# Side-chain substitutions in a minibinder against *Microlunatus* pantothenate kinase

A lone tryptophan stands out among the many charged residues of the site considered here, a surface of pantothenate kinase from *Microlunatus*. The binder is a helical protein of 90 residues. All structures and changes in binding described below are predictions, not measurements.

Target sequence: MKGDPADTVIRVQRISWPGPGADELYARAVQLVRAAGGRRRILGIAGAPASGKSTLAVELAERLGHEMPGAVAAVGMDAFHLSQAVLQRHGLVEVKGAPQTFDAIGYLRLLERIRHTDEIVYAPEFDRSIEDSIAHRIEIGPEVRLVVTEGNYLCLDADPWRAVHAALDQTWFVELDEPVRRQRLIERHLRYGRSQVEAEQRADGSDQRNAELIARSMLKPDVWIDQQP

Starting binder: MLDYGKINVDDYSNEEILEMLEEAGVIDQSELDEERLEELIDYFASQARRLAERNEGKPSRSKSDIRAGRAYLKIRFILRKKLREVEEEQ

The two are predicted to dock like this:
């Protein structure tokens, strides 16, 4: 039966970004806004540390906000990072950034609230200047139809992250060549005031462990993004 | 029997890494169809995950584990590039 959409083999889309692929990703996000109808939609952007997922999320939300004012908001998984004091009490400081160092259930409940109400929702935001989250810093107004969220573990096949993934309407996964990603991590740590030795230790230690854990994405994304450096 | 803990991926091109895998009997480049590539990608992803689990809770890692982890991720990336090439030729 030719022309029947039900006979089409569905493959995970692969898009290069930045470049012409940025317009294609933007068009996909616009489709999510238009499909929202009476319910908000949530786009998740996943990837290993320093993969470019935060840059993509920011650029996308800014472009959508310019062309469809008030329709889009952004919230990050990093806002649900356990505070330093909590990490200390649980002996988790040395693994900061690992899946268990986030309030994943709190994040899940926020995503569920966003999806199931038209009312205003207030969300936290991670503030780099204090290395901690500020509660209620983001206002998701009733006109918002699409929430863009990004985080390392949005495709991780382990609870509670499986439930987080299930709360997303569409998931994109950003891939970056390992040596490029490592160099970006080192440069980021240097900008945060760490020595060369400390930056390399962090990139090869906790950041690398988290990238290894993410590498087996048991929960398939809707789009694979080949990040072009 | 390739020892991934002894590979510094910064020293090799993608082609050289593929050659190393072939010389070790891990791959046969003449047989890299979609199904085989997916199996290999899953294998190296699983190796990376197991390494991360083994190092859970540790503040530092051996040089061997650092190199192995980097190699698994690099090889997975190379194989995903090849899979995209095979899919585009379909």
């Amino acid at each position: 039966m030719k022309g029947d959409p039900a006979d089409t083999v569905i493959r995970v889309q692969r898009i290069s970004w930045p470049g012409p692929g940025a317009d294609e990703l933007y068009a996909r996000a616009v489709q999510l806004v238009r499909a929202a109808g009476g319910r908000r939609r949530i786009l998740g952007i996943a990837g290993a540390p320093a993969s470019g997922k935060s840059t993509l999320a920011v650029e996308l939300a800014e472009r959508l906000g310019h062309e469809m004012p008030g329709a889009v908001a952004a919230v990050g998984m990093d806002a649900f990072h356990l505070s330093q004091a909590v990490l200390q009490r649980h002996g988790l400081v040395e693994v900061k950034g690992a899946p268990q160092t986030f309030d994943a259930i709190g994040y899940l409940r926020l995503l569920e609230r966003i999806r199931h109400t038209d009312e205003i929702v207030y969300a936290p935001e991670f503030d780099r200047s204090i290395e901690d989250s500020i509660a209620h810093r983001i206002e998701i107004g009733p006109e918002v139809r699409l929430v863009v969220t990004e985080g390392n573990y949005l495709c991780l096949d382990a609870d509670p992250w499986r439930a987080v993934h299930a709360a997303l309407d569409q998931t994109w996964f950003v891939e970056l060549d390992e040596p490029v990603r490592r160099q970006r991590l080192i440069e980021r740590h240097l900008r945060y005031g760490r020595s060369q030795v400390e930056a390399e230790q962090r990139a090869d230690g906790s950041d690398q462990r988290n990238a290894e854990l993410i590498a087996r994405s048991m929960l398939k994304p809707d789009v694979w993004i080949d990040q072009q450096p | 029997m390739l020892d991934y803990g002894k590979i510094n991926v910064d020293d090799y091109s993608n082609e050289e890494i593929l050659e190393m895998l072939e010389e070790a009997g891990v791959i046969d480049q003449s047989e890299l169809d979609e199904e085989r590539l997916e199996e290999l990608i899953d294998y190296f992803a699983s190796q990376a995950r197991r390494l991360a689990e083994r190092n859970e809770g540790k503040p530092s890692r051996s040089k061997s584990d650092i190199r192995a982890g980097r190699a698994y991720l690099k090889i997975r990336f190379i194989l995903r590039k090849k899979l995209r090439e095979v899919e585009e030729e379909q």

Initially, binder helix 2 lies against target Glu212 and Arg216. Helix 3 runs from target Asp204, past the acidic stretch of Glu175, Asp177 and Glu178, to the target's Trp224, Asp226 and Arg14. Every substitution is in the binder, and each mutant is built on and compared with the template, the best design so far.

## Central helix 3 and the preceding loop

Leu73→Phe replaces a side chain that rests against target Glu178, Ala211 and Glu212. Computed binding goes down sharply. The mutant cannot be placed reliably on the target, possibly because a rigid aromatic ring is too large for the space leucine fills.

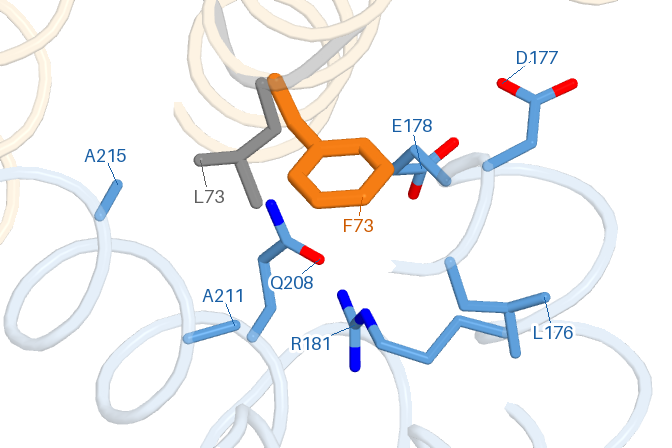
Leu73→Phe overlaid on the template's pose near target Glu178, Ala211 and Ala215, with the old side chain gray, the new one orange and target residues blue. Only one of the repeated predictions is pictured each time, with dashes for its possible hydrogen bonds; the text counts only contacts that most of the models share.

Gly57→Ser and Ile66→Ser together alter a loop glycine that grazes target Val95 and an isoleucine that lies against target Asp204. The mutant is predicted to bind more weakly, and its position is uncertain. Either lost nonpolar surface at 66 or reduced backbone freedom at 57 could be responsible.

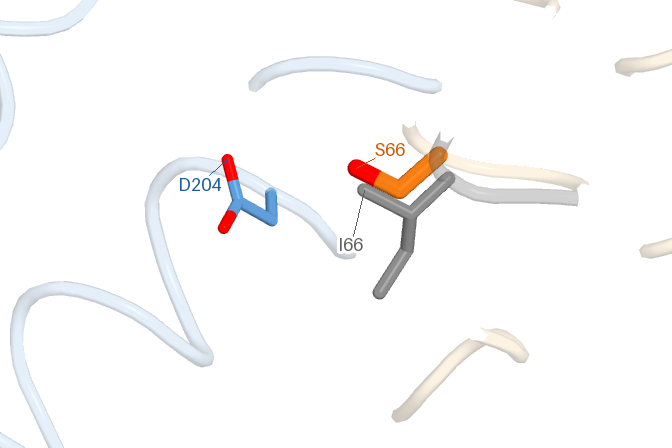
Ile66→Ser beside target Asp204.

Arg70→Gln changes a residue that forms a salt bridge with target Glu178 while lying against the like-charged target Arg182. Computed binding is essentially unchanged, and the template is retained. Glutamine still touches Glu178 and hydrogen-bonds to target Asp204 and Gln208, while the backbone of binder Ile66 gains a hydrogen bond to Gln208. These bonds, with relief from charge repulsion, may offset the lost salt bridge.

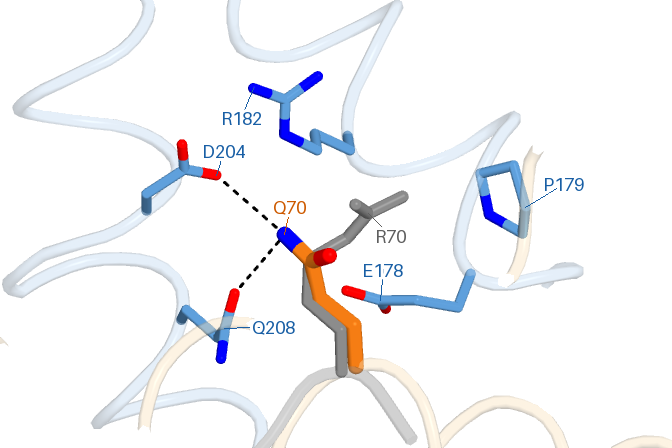
Arg70→Gln among target Glu178, Arg182, Asp204 and Gln208.

Glu56→Arg is combined with Lys74→Trp. The glutamate only brushes target Gln100, whereas the lysine contacts target Pro179 and pairs with target Asp177. This mutant is expected to be a much weaker binder. No dependable arrangement of the complex emerges; a bulky, uncharged ring probably suits Asp177 poorly, although the charge reversal in the loop may contribute.

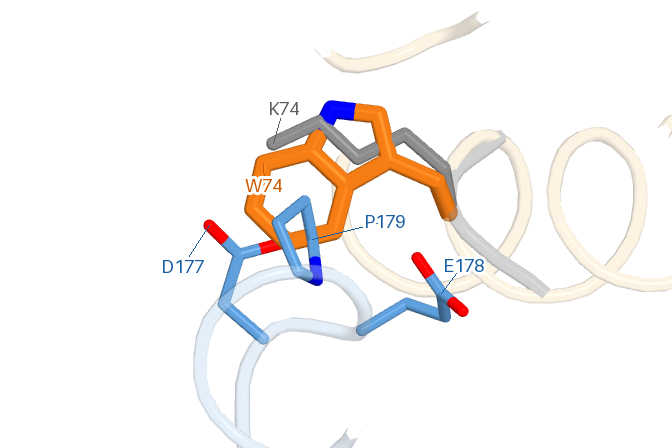
Lys74→Trp overlaid on the template's pose, with target Asp177, Glu178 and Pro179.

## Around target Arg216 and the acidic stretch

Ser46→Glu and Arg76→Asn involve both contacting helices. The serine hydrogen-bonds to target Arg216, and the arginine forms a salt bridge with target Glu175 and a hydrogen bond to the backbone of target Ala215. Computed binding goes up, and this mutant becomes the template. Binder Glu46 now pairs with Arg216, while Asn76 makes no lasting target contact. The new charge pair is a plausible cause, but the effects of the two substitutions cannot be separated.

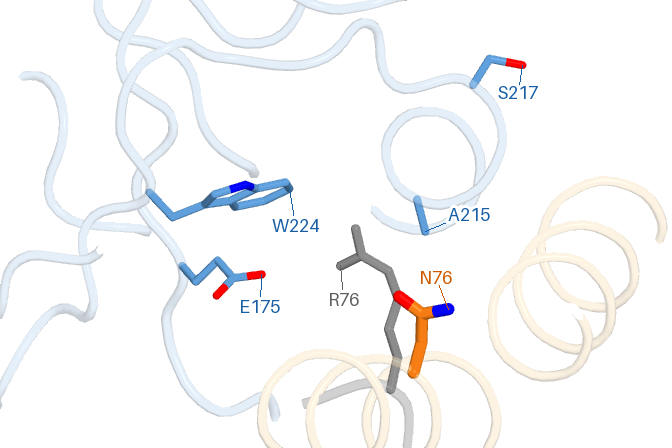
Arg76→Asn near target Glu175, Ala215 and Trp224.

Arg70→Thr puts a short, branched residue in place of the arginine that contacts target Glu178 and Arg182. The substitution is predicted to destabilize the complex greatly. Threonine scarcely reaches target Glu178 and Gln208, and the backbone of binder Gly69 loses a hydrogen bond to Gln208. Since neutral glutamine is tolerated in the starting design, insufficient length is a likelier explanation than lost charge alone.

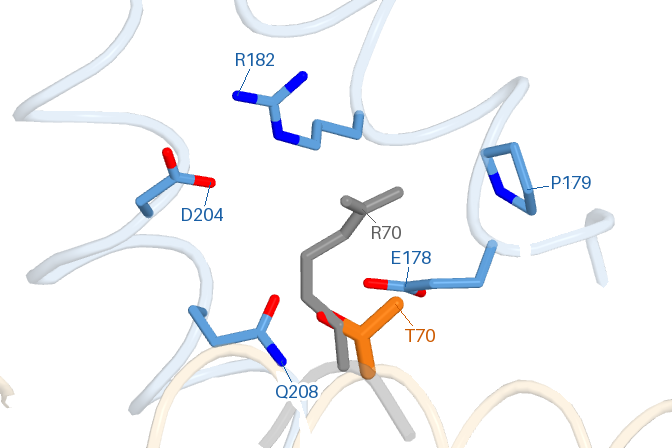
Arg70→Thr with target Glu178, Arg182 and Gln208.

Ala52→Arg enlarges a helix 2 residue that sits against target Leu213. The mutant is far inferior by the score and has no well-defined binding mode. Arginine may be too large here, and it would bring positive charge close to target Arg209.

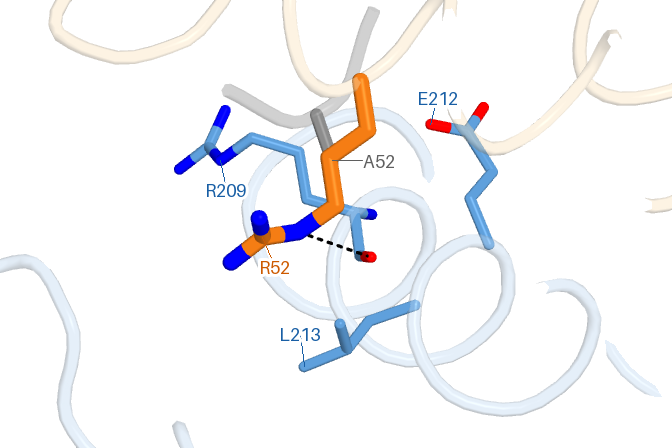
Ala52→Arg beside target Arg209, Glu212 and Leu213.

Lys74→Ala and Glu88→Gly replace, respectively, the salt-bridge partner of target Asp177 and a residue with no persistent target contact. Computed binding falls steeply. Ala74 only skims target Glu178, Gly88 hardly meets target Arg14, and binder Arg70 loses its close packing with Glu178. Both mutants lacking Lys74 are consistent with a need for the Asp177 pairing, although neither isolates it, and glycine could also fray the helix end.

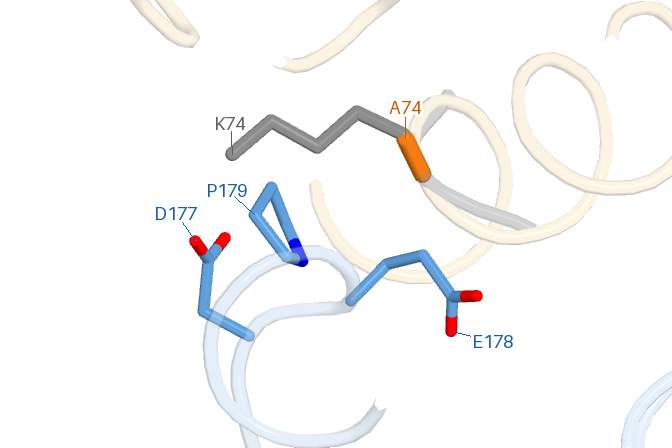
Lys74→Ala facing target Asp177, Glu178 and Pro179.

Arg70→Asn exchanges the arginine paired with target Glu178 for a small amide. The mutant is predicted to bind much more weakly, and its placement is unresolved. Asparagine carries the same functional group as glutamine on a chain one methylene shorter, which again suggests that reach matters.

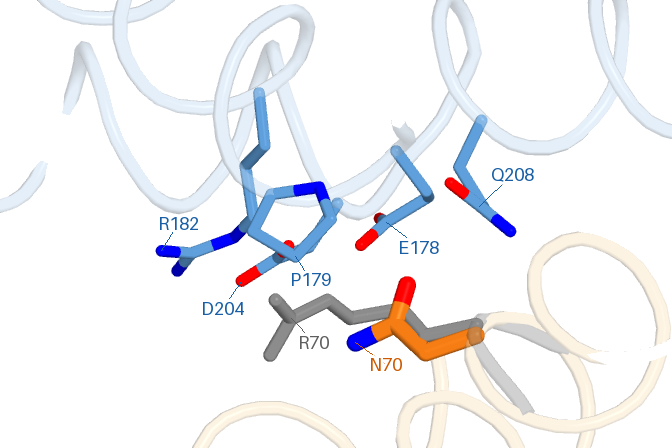
Arg70→Asn overlaid on the template's pose near target Glu178, Asp204 and Gln208.

## Helix 3 along the target's strands and adjoining surface

Val9→Ile accompanies Arg80→Tyr. The valine is in marginal contact with target Glu178 and Pro179, and the arginine lies against target Trp224. Together the substitutions are predicted to destabilize the complex severely, leaving no trustworthy model of the contacts. Tyrosine may be unable to replace a favorable interaction between a cation and the tryptophan ring, but an effect of Ile9 is not excluded.

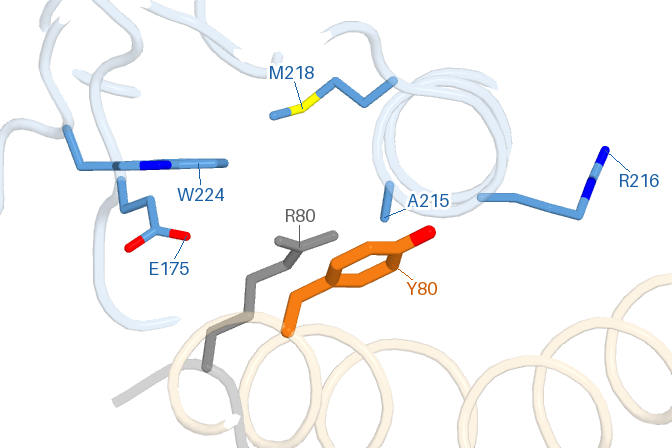
Arg80→Tyr near target Glu175 and Trp224.

Asn76→Gln lengthens a side chain that has no consistent partner on the target. The mutant is predicted to bind more tightly and is adopted as the template. Gln76 makes only glancing contact with target Ala215. Elsewhere, binder Ala48 shifts from target Glu212 to Arg216, and binder Glu46 loses its salt bridge. These contacts do not readily explain the gain.

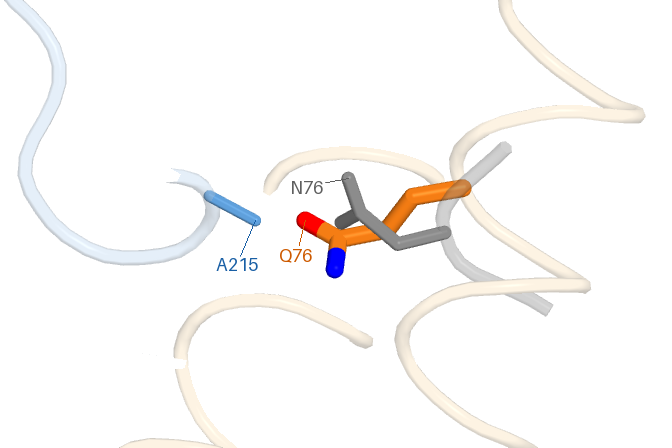
Asn76→Gln beside target Ala215.

Ser60→Lys and Phe77→Met change a loop serine at the fringe of target Arg209 and a ring that covers target Glu175, Leu176 and Asp177. Computed binding goes down by a wide margin. Methionine keeps Glu175 and Leu176 but loses Asp177, and the lysine merely brushes target Gln201. A flexible chain may cover this stretch less well than a flat ring, though the added lysine could share responsibility.

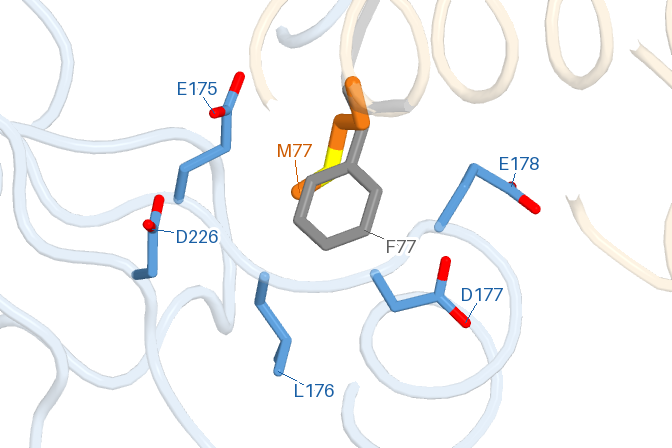
Phe77→Met against target Glu175, Leu176 and Asp177.

Arg84→Lys alters a residue that leans on target Arg14 and forms a salt bridge with target Asp226. The mutant is expected to be a weaker binder. Lysine retains the Arg14 contact but not the salt bridge, and binder Leu73 loses contact with target Glu212. Positive charge alone seems insufficient, perhaps because pairing with Asp226 requires arginine's longer reach and broad guanidinium group.

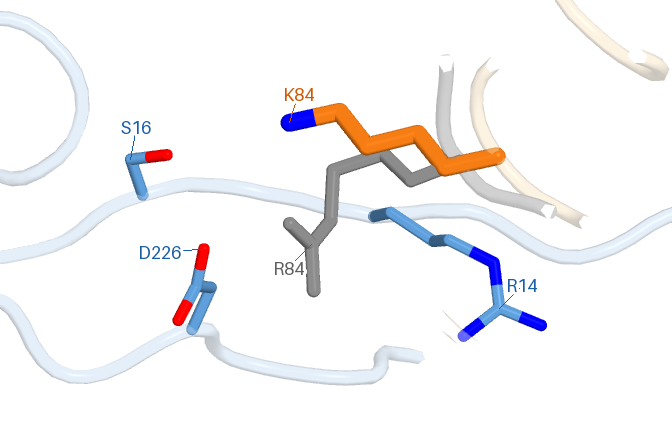
Arg84→Lys with target Arg14, Ser16 and Asp226.

Arg70→Ala leaves a methyl group where the template's arginine contacts target Glu178, Arg182 and Gln208. By the score, the mutant is markedly inferior. Alanine has no salt bridge and only faint contact with Glu178 and Gln208. Like threonine and asparagine, it appears too short to engage this surface.

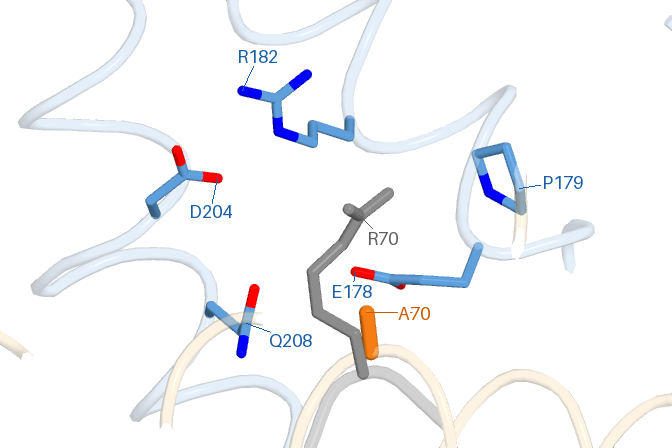
Arg70→Ala among target Glu178, Arg182 and Gln208.

Ala48→Leu is paired with Phe77→Tyr. The alanine touches target Arg216, and the phenylalanine spans target Glu175 to Asp177. Computed binding goes up substantially, and both substitutions are kept. Leu48 extends across target Glu212, Ala215 and Arg216, while Tyr77 preserves the ring's contacts and adds a hydrogen bond to target Asp226. Binder Glu38 also gains a salt bridge with target Arg14. Fuller packing and the new polar contacts may each help, but their shares are unknown.

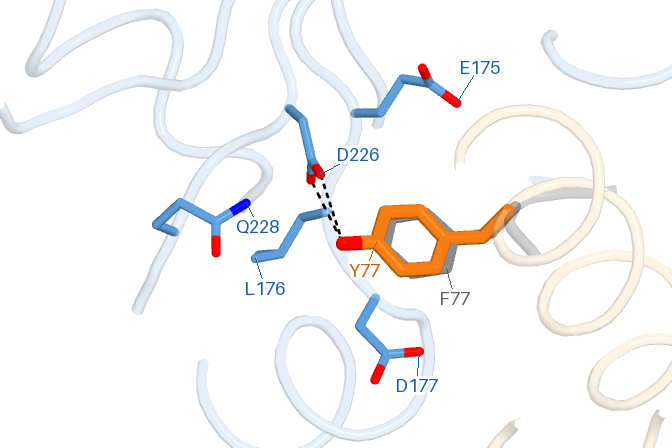
Phe77→Tyr with target Glu175, Leu176, Asp177 and Asp226.

## The interface as a whole

The best design differs from the start by Ser46→Glu, Ala48→Leu, Arg76→Gln (by way of asparagine) and Phe77→Tyr. It is predicted to bind far more tightly than the starting binder, and its interface is modelled with confidence.

Final binder: MLDYGKINVDDYSNEEILEMLEEAGVIDQSELDEERLEELIDYFAEQLRRLAERNEGKPSRSKSDIRAGRAYLKIQYILRKKLREVEEEQ

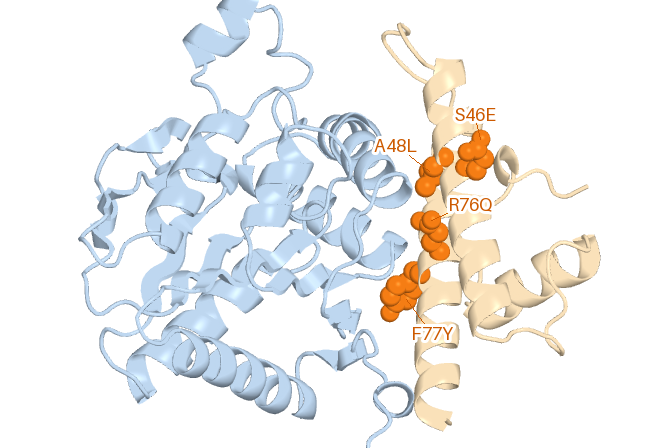
The final complex, with the target pale blue, the binder pale orange and side chains that differ from the start shown as orange spheres.

The predictions favor an interface carried mainly by binder helix 3, with long basic side chains facing the target's acidic residues: Lys74 at Asp177, Arg80 at Glu175 and the neighboring Trp224, and Arg84 at Asp226. Binder position 70 appears to need length and polarity more than charge, since arginine and glutamine both serve against target Glu178.

Between these polar contacts, the predictions favor closely fitted packing: leucine at binder position 73, an aromatic ring at 77, with tyrosine able to bond to target Asp226, and leucine at 48 on helix 2. Glutamine is preferred to asparagine at 76, for reasons that remain unclear. The preferences at 48, 74, 77 and 80 rest on double mutants and are less certain, and the value of binder Glu46 is unestablished because its salt bridge does not persist.

The predictions disfavor short side chains at binder position 70, phenylalanine at 73, arginine at 52 and lysine at 84. More tentatively, they argue against serine at 66, methionine at 77 and removal of the positive charge at 74 or 80.